The target is a DUF1844 domain-containing protein from a candidate division NC10 bacterium.

Target sequence: MPEEPKGGGGTEQAGEAGPADFSQFVLMLASAALIHLGALADPTGRGIEQDPEQARRTIDILTLLQAKTAGNLSPDEAALLERLLHDLRMRYLKAIGHLKGTPP

Starting nanobody, with residues numbered sequentially along the chain: QVQLQESGGGLVQAGGSLRLSCAVSGSISGVVIVGWYRQAPGKQREFVASILNGVNTFYRDSVKGRFTISRDNAKNTVYLQMNSLKPEDTAVYYCNAHELVLEGGLTVKEYWGQGTQVTVSS

Backbone model:
């Protein structure tokens, strides 16, 4: 006698179903780039190897996302994505060769 | 603000199992890493397991294959399923989280829970 879940007929799960709204989705992508740039703590707690080229690929994905969503973002979403890309690009440039005093 | 609350610790016989829970509350949308660390008496805190973006999992070698970390997004809870427990797994287990915060610029904030005791008897 497994009680069938009373689905409530046509109950929409807007926002509730999504693990994240758009802003949270872009922050999740940013986390991957930050790990490859050494700016987010190593998820193993130790010794992550930085990989700026993988960070670059993730930044390129976010750039593509910005282009494909143009005209469909709220002002807050557009501002977030724009500022996030700026911060990630600056961190990338620092990592690949504009990094003054890169530790040995 | 992010708040972490651990539960599920206790006393278990060697070979047994426990499931730890870390309930993540507050402004959770920017939390990208949740993990577990442990500290035995007289030892330094050590990494146990972590989950990145609810997807990628990482484990300390000594627990790999015995412990499983997972996330339930609906409950905003991260679990550590601990199987085949050994006396050397005895420790206080701490939940840890990293949050991406974008206010003036992108920053990373780190949070710790208060810990839950796990004791594995011979």
């Amino acid at each position: 006698m497994p009680e069938e879940p009373k689905g409530g007929g046509g109950t929409e799960q807007a926002g509730e179903a999504g693990p994240a709204d758009f802003s949270q989705f872009v922050l999740m992508l940013a986390s991957a780039a930050l790990i490859h740039l050494g700016a987010l703590a190593d998820p193993t707690g130790r010794g992550i190897e930085q990989d700026p080229e993988q960070a670059r690929r993730t930044i390129d994905i976010l750039t593509l996302l910005q282009a494909k969503t143009a005209g469909n973002l709220s002002p807050d979403e557009a501002a977030l994505l724009e500022r996030l890309l700026h911060d990630l690009r600056m961190r990338y440039l620092k990592a690949i060769g504009h990094l003054k005093g890169t530790p040995p | 603000q992010v708040q972490l609350q651990e539960s599920g610790g206790g006393l278990v016989q060697a070979g047994g199992s426990l499931r730890l829970s870390c309930a993540v509350s507050g402004s959770i949308s920017g939390v990208v890493i949740v993990g577990w660390y442990r500290q035995a008496p007289g030892k330094q805190r050590e990494f146990v397991a972590s989950i990145l973006n609810g997807v990628n999992t990482f484990y300390r070698d000594s627990v790999k294959g015995r412990f499983t970390i997972s996330r339930d997004n609906a409950k905003n809870t991260v679990y550590l399923q601990m199987n085949s427990l050994k006396p050397e797994d005895t420790a206080v287990y701490y939940c840890n989280a990293h949050e991406l915060v974008l206010e003036g610029g992108l920053t990373v904030k780190e949070y710790w829970g208060q810990g839950t005791q796990v004791t594995v008897s011979s």

All structures and binding changes described here are computed predictions, not laboratory measurements.

The first mutant is Ser29His + Asn53Tyr. The binder's Ser29, in CDR1, hydrogen-bonds through its backbone to target Gln24, while Asn53, in CDR2, rests against target Met28 and hydrogen-bonds to Ser31. The pair is predicted to diminish binding. The nanobody shifts, with His29 lying against target Ser23 and Gln24, and Tyr53 against Gln24 and Met28. The original hydrogen bonds are gone, and binder Val32 trades target Leu40 for Leu27. The rings may be too bulky for the original fit, so the starting sequence remains the working design.

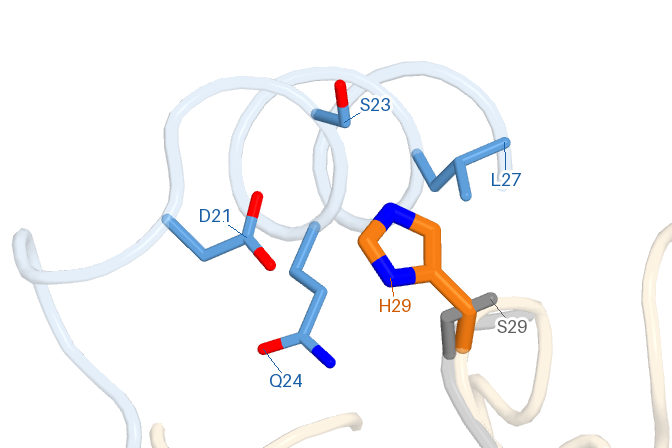
Ser29His near target Ser23 and Gln24, with the old binder overlaid on the new pose; in close-ups the old side chain is gray, the new one orange and the target blue. Each close-up shows one of several predicted models, with close polar atoms joined by dashes; some don't hold up in repeat predictions, and the text doesn't count them.

Leu52Lys + Asn53Arg + Leu102Tyr alters CDR2 and CDR3 together. Binder Leu52 touches target Ile35, Asn53 meets Met28 and Ser31, and Leu102 touches Leu80. This mutant is predicted to diminish binding sharply, and no reliable complex emerges. Adjacent positive charges probably suit the largely nonpolar helix face poorly, though the tyrosine may contribute.

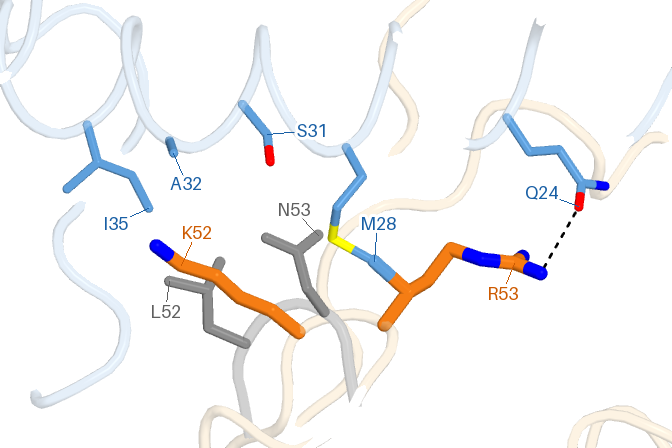
Asn53Arg and Leu52Lys near target Met28, Ser31 and Ile35.

In Leu100Glu + Gly105Tyr, both replacements fall in CDR3. Leu100 leans on target Leu34, and Gly105 only grazes target Arg83 and Asp87. The prediction is for greatly diminished binding, with no dependable placement of the nanobody. Burying a carboxylate beside a leucine is costly, and losing glycine may restrict how the loop turns.

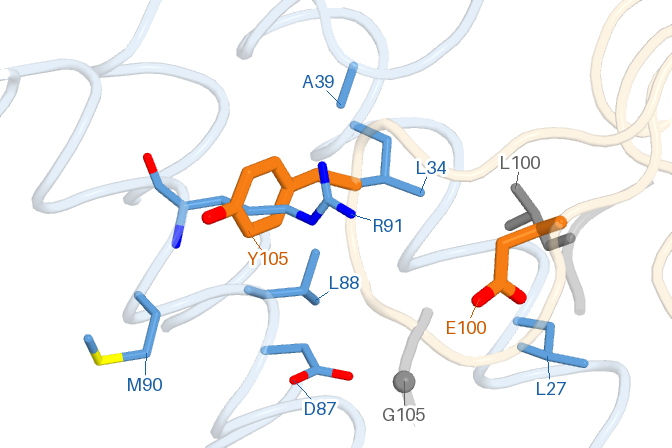
Leu100Glu and Gly105Tyr, overlaid on the earlier pose, near target Leu34, Asp87 and Arg91.

Leu52Ala + Leu100Phe shrinks the side chain touching target Ile35 and enlarges the one touching target Leu34. It is predicted to diminish binding severely, leaving the binding arrangement uncertain. Both new residues are nonpolar, so shape is the likely issue: alanine may leave a gap, or the rigid ring may crowd its neighbours.

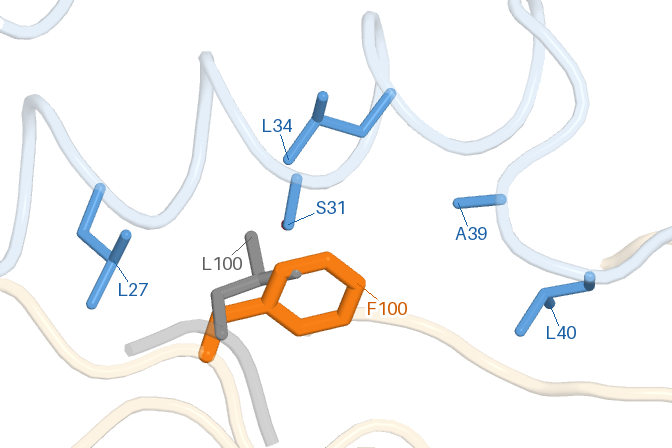
Leu100Phe near target Leu27, Ser31 and Leu34.

Leu100His + Leu106Glu again replaces the leucine beside target Leu34, along with another in CDR3. Binder Leu106 nestles among target Leu34, Leu84 and Asp87, and its backbone hydrogen-bonds to Asp87 and Arg91. Binding is predicted to diminish. In a shifted pose, His100 touches target Leu34 and Arg91 and hydrogen-bonds to Asp87 and the Ala39 backbone, but Glu106 merely brushes Arg91. Binder Val32 also loses target Ser31 and Leu40. The new polar contacts apparently do not repay the lost packing.

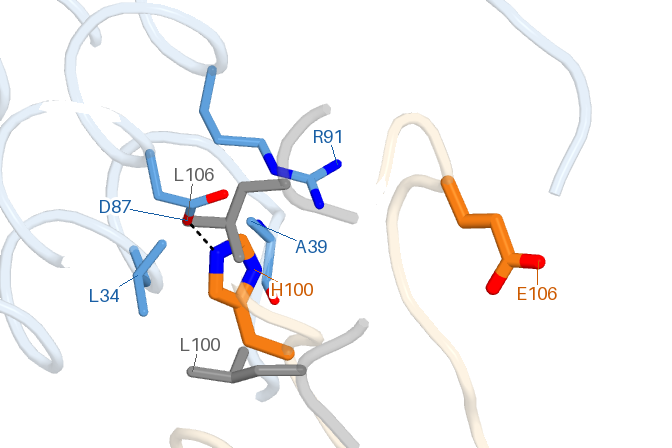
Leu100His and Leu106Glu near target Leu34, Ala39, Asp87 and Arg91, with the old binder overlaid on the new pose.

Ile33Val + Leu106Asn trims a CDR1 residue that touches target Leu40 and makes the residue between target Leu34 and Leu84 polar. The mutant is predicted to diminish binding markedly and yields no trustworthy pose. Asparagine resembles leucine in outline, but its amide needs hydrogen-bond partners that leucines cannot offer with their side chains. The shorter valine may add to the loss.

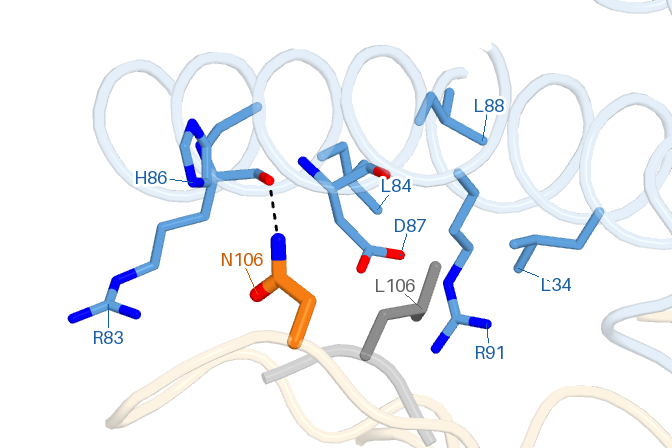
Leu106Asn near target Leu34, Leu84, Asp87 and Arg91.

Val32Tyr + Leu52Pro + Leu106Gln reaches into every CDR. Binder Val32 sits against target Ser31 and Leu40, Leu52 against Ile35, and Leu106 against Leu34 and Leu84. Together they are predicted to diminish binding heavily, and the model cannot place the binder with confidence. Added bulk at 32, a constrained backbone at 52 and polarity at 106 are all possible causes.

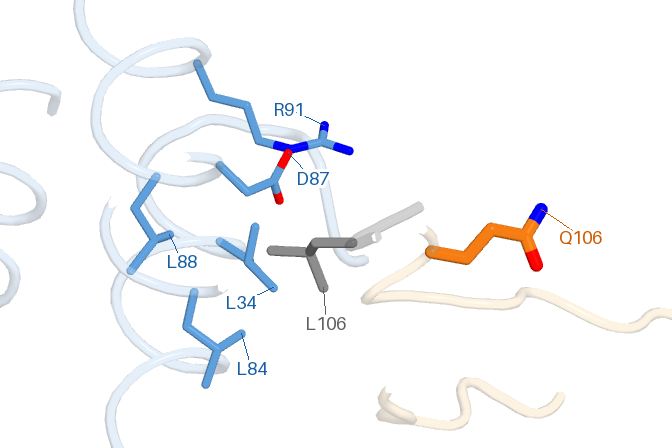
Leu106Gln near target Leu34, Leu84 and Asp87.

Phe58Met + Leu106Tyr removes an aromatic ring from CDR2 and adds one to CDR3. Phe58 lies against Pro43 and Thr44 in a target loop, while Leu106 bridges target helices. Predicted binding is much diminished, with no convincing complex. Methionine lacks the flat face that stacks well on proline, and tyrosine may be too large for the leucine's site.

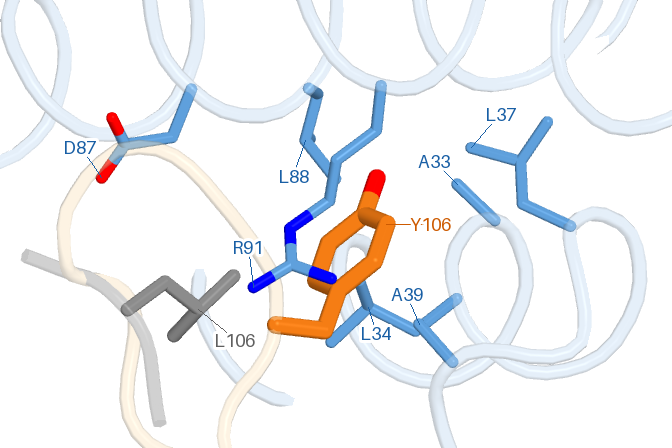
Leu106Tyr, overlaid on the earlier pose, near target Leu34, Asp87 and Arg91.

Leu52Thr + Leu100Tyr revisits the binder's contacts with target Ile35 and Leu34. This combination is predicted to diminish binding steeply and gives no settled pose. Like Leu52Ala + Leu100Phe, it couples a smaller residue at 52 with a ring at 100, so it cannot reveal which matters more.

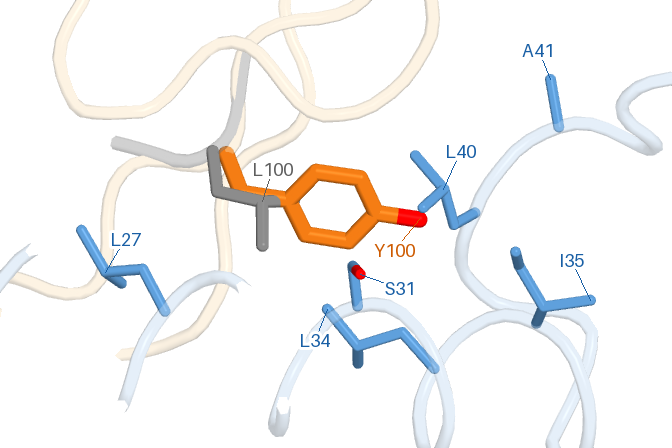
Leu100Tyr, overlaid on the earlier pose, near target Ser31, Leu34 and Leu40.

Val32Glu + Phe58Val changes the binder residue beside target Ser31 and Leu40 and the one covering target Pro43 and Thr44. A large drop in binding is predicted, without a credible docking arrangement. Glutamate would probably lose its hydration with no positive partner to compensate, and valine offers the target loop much less surface.

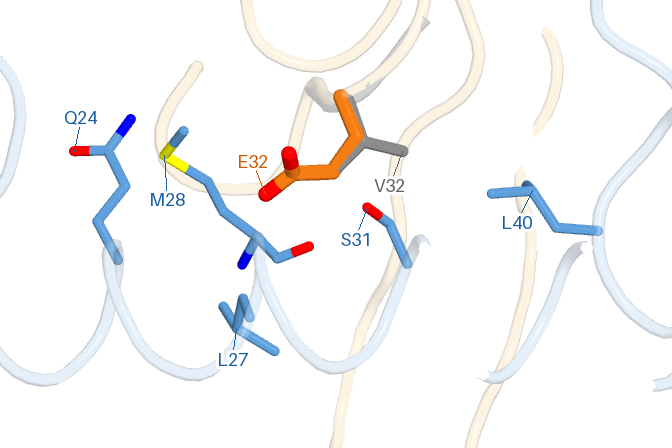
Val32Glu, overlaid on the earlier pose, near target Leu27, Ser31 and Leu40.

Leu106Met + Val108Leu keeps both CDR3 positions hydrophobic. Leu106 contacts target Leu34, Leu84 and Asp87, and Val108 contacts target Leu40. The pair is predicted to diminish binding drastically, with the pose left unresolved. The contacts do not explain so large an effect from such mild changes, although a strict requirement for shape is plausible.

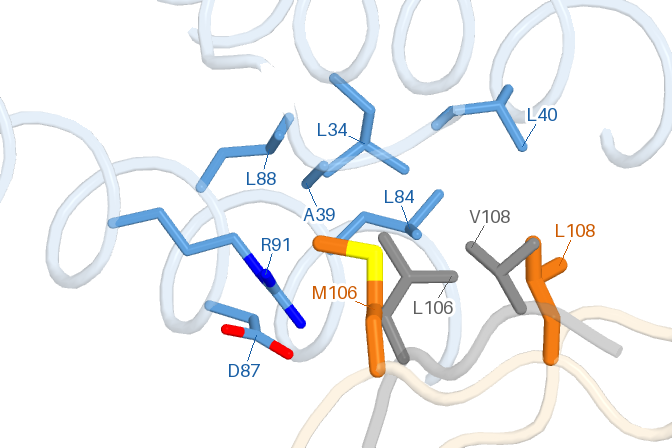
Leu106Met and Val108Leu near target Leu34, Leu40 and Leu84.

Leu52Phe + Glu103Arg enlarges the residue touching target Ile35 and reverses a CDR3 charge that just skims target Arg83. This mutant is predicted to boost binding and becomes the working design. Phe52 keeps Ile35 and also reaches target Ser31 and Pro43, while Arg103 remains peripheral. The ring probably fills space between the target's helix and loop, which fits the poor showing of mutants with smaller or polar residues here. The charge reversal could also contribute.

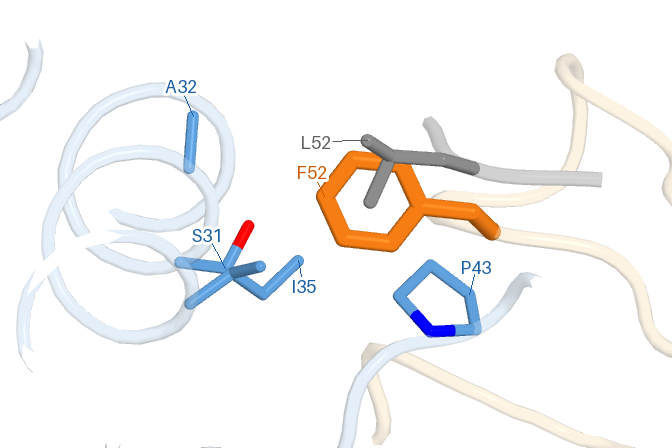
Leu52Phe near target Ser31, Ile35 and Pro43.

Leu100His + Arg103His + Gly105Lys is confined to CDR3. In the working design, Leu100 touches target Leu27, Ser31 and Leu34, while Arg103 grazes target Arg83 and Gly105 grazes Asp87. The trio is predicted to diminish binding strongly, and no reliable pose is found. Histidine may be a poor match for the leucine-rich surface, and replacing the glycine may disturb the loop.

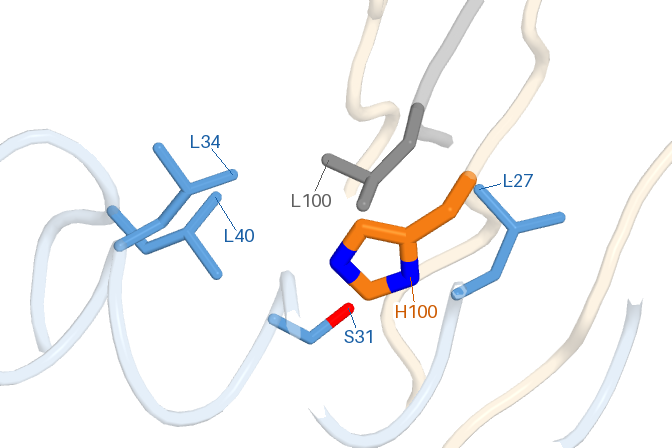
Leu100His near target Leu27, Ser31 and Leu34.

His98Arg + Leu100Ile replaces a CDR3 histidine lying against target Leu40 and Ala41, together with the leucine facing target Leu27, Ser31 and Leu34. It is predicted to diminish binding. Ile100 keeps the leucine's partners, and Arg98 retains Leu40 while hydrogen-bonding to the Ala41 backbone. Elsewhere, Phe52 gains target Ala32, but binder Ile33 and Phe52 lose target Pro43, and Ser29 loses its bond to target Gln24. Small local changes seem to loosen the fit farther away.

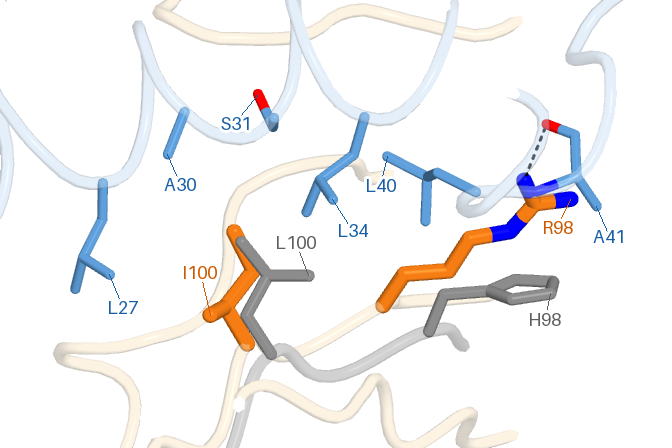
Leu100Ile and His98Arg near target Leu34, Leu40 and Ala41.

Ser29Lys + His98Tyr changes the residue whose backbone bonds to target Gln24 and the ring beside target Leu40 and Ala41. The prediction is a boost in binding, and both replacements enter the working design. Lys29 preserves the backbone bond and Tyr98 keeps the histidine's partners, while binder Val108 eases away from Leu40. The contacts do not clearly explain the gain, though a larger, less polar ring may cover this nonpolar patch better.

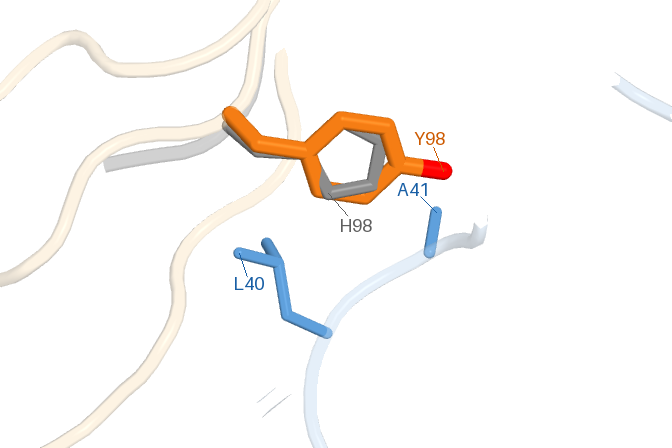
His98Tyr beside target Leu40 and Ala41.

Ser50Ala + Phe58His + Val108Pro involves residues that face the target loop. Binder Ser50 hydrogen-bonds to the backbone of target Pro43, Phe58 covers Pro43 and Thr44, and Val108 now only brushes Leu34, Ala39 and Leu40. Binding is predicted to diminish dramatically, with no secure placement. Alanine cannot supply the hydroxyl bond, histidine is more polar than phenylalanine, and proline may distort CDR3.

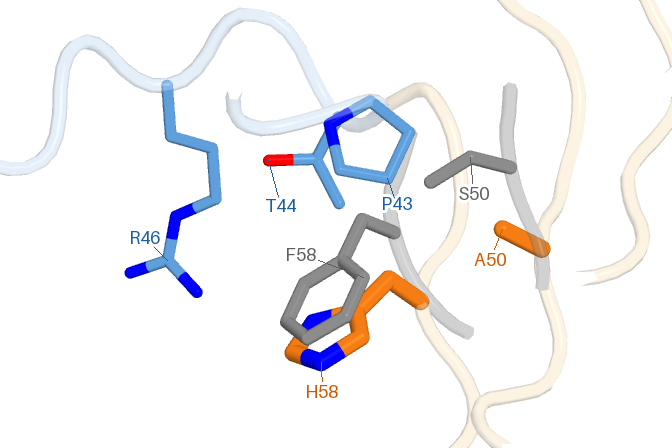
Phe58His and Ser50Ala near target Pro43, Thr44 and Arg46.

Tyr98Asn + Gly104Asp + Leu106Lys alters Tyr98, which rests on target Leu40 and Ala41, Gly104, at the fringe of target Arg83, and Leu106, between target Leu34 and Leu84. The mutant is predicted to diminish binding by a wide margin, and its pose is uncertain. Aspartate could in principle pair with target Arg83, and lysine with Asp87, but the lost hydrophobic contacts probably outweigh any such attraction.

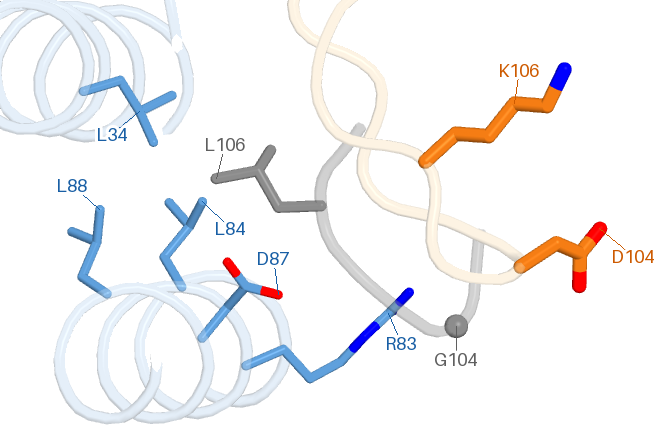
Leu106Lys and Gly104Asp, overlaid on the earlier pose, near target Arg83, Leu84 and Asp87.

Ile28Leu + Gly30Phe + Asn53Ser changes two CDR1 residues with no persistent target contact, plus the asparagine that touches target Met28 and hydrogen-bonds to Ser31. It is predicted to boost binding, and all three replacements join the working design. Phe30 reaches target Leu27, while Leu28 still has no lasting partner. Ser53 keeps Met28 without the Ser31 bond, and Phe52 now meets Met28 too. Binder Leu100 lets go of target Leu27 and Ser31, and Leu102 stops leaning on Arg83. The new aromatic contacts probably outweigh these losses, perhaps with the small serine making room, but no replacement is tested alone.

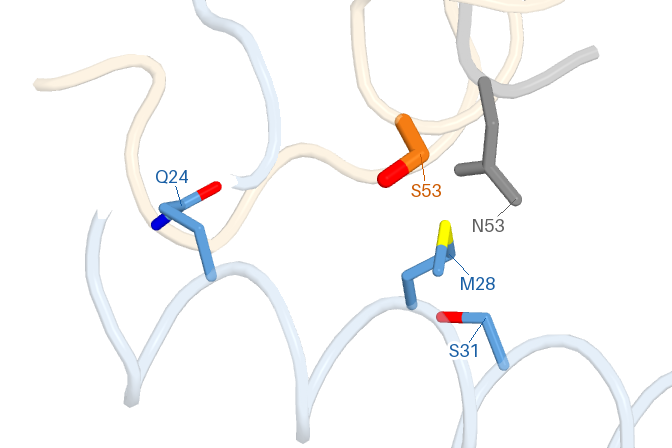
Asn53Ser near target Gln24, Met28 and Ser31.

Val34Ile + Gly104Ser enlarges a CDR1 residue with no lasting target contact and a CDR3 glycine that skims target Arg83. It is predicted to leave binding essentially unchanged, so the working design stays as it is. Neither new side chain engages the target appreciably. Binder Leu102 and the Arg103 backbone gain contact with target Arg83, while Leu106 loses its backbone bond to target Asp87, and these changes may cancel.

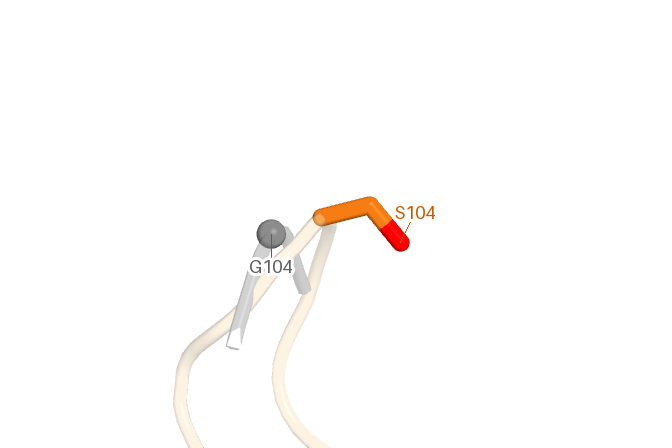
Gly104Ser, with no target residue close enough to be drawn.

The best design overall carries Ile28Leu + Ser29Lys + Gly30Phe + Leu52Phe + Asn53Ser + His98Tyr + Glu103Arg. It is predicted to bind far better than the starting nanobody, and its interface is modelled with confidence.

Final sequence: QVQLQESGGGLVQAGGSLRLSCAVSGSLKFVVIVGWYRQAPGKQREFVASIFSGVNTFYRDSVKGRFTISRDNAKNTVYLQMNSLKPEDTAVYYCNAYELVLRGGLTVKEYWGQGTQVTVSS

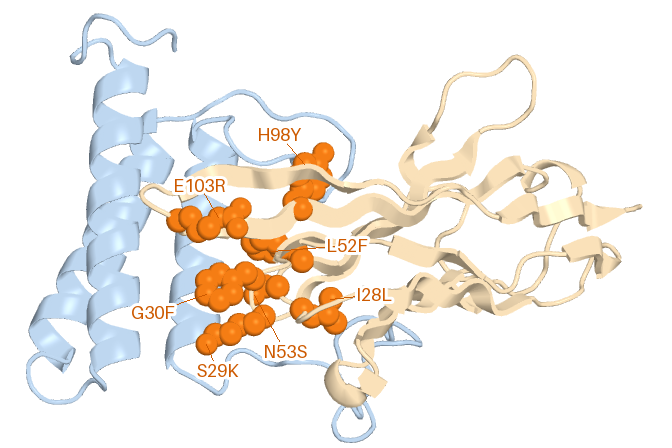
The final complex, with the target pale blue, the binder pale orange and side chains that differ from the start as orange spheres.

Against this target, the predictions favor closely fitted nonpolar side chains, supported by hydrogen bonds that mostly involve backbone. Along the target helix from Gln24 to Ile35, they favor binder Phe30 over Leu27, a compact Val32 by Ser31 and Leu40, and Phe52 spanning Met28, Ser31, Ile35 and the loop's Pro43. A small residue suits binder position 53, and the backbone at 29 bonds to target Gln24.

For the target loop, the favored arrangement has binder Ile33 and Tyr98 against Leu40, Phe58 over Pro43 and Thr44, and the Ser50 hydroxyl bonded to the Pro43 backbone. The framework contributes as well, with Phe47 against target Thr44 and Gly45, and Asp61 forming a salt bridge to target Arg46.

In CDR3, the predictions favor leucine at both 100 and 106, flanking target Leu34. Leu106 also contacts target Leu84 and bonds through its backbone to Asp87 and Arg91, while the Leu102 backbone bonds to Arg83. Every mutant replacing Leu100, Leu106 or Phe58 is predicted to diminish binding, although each carries other replacements too. The predictions therefore argue against reshaping these residues, shrinking position 52, or putting charges on the nonpolar patches, and they favor aromatic rings where there is room, at binder positions 30, 52 and 98.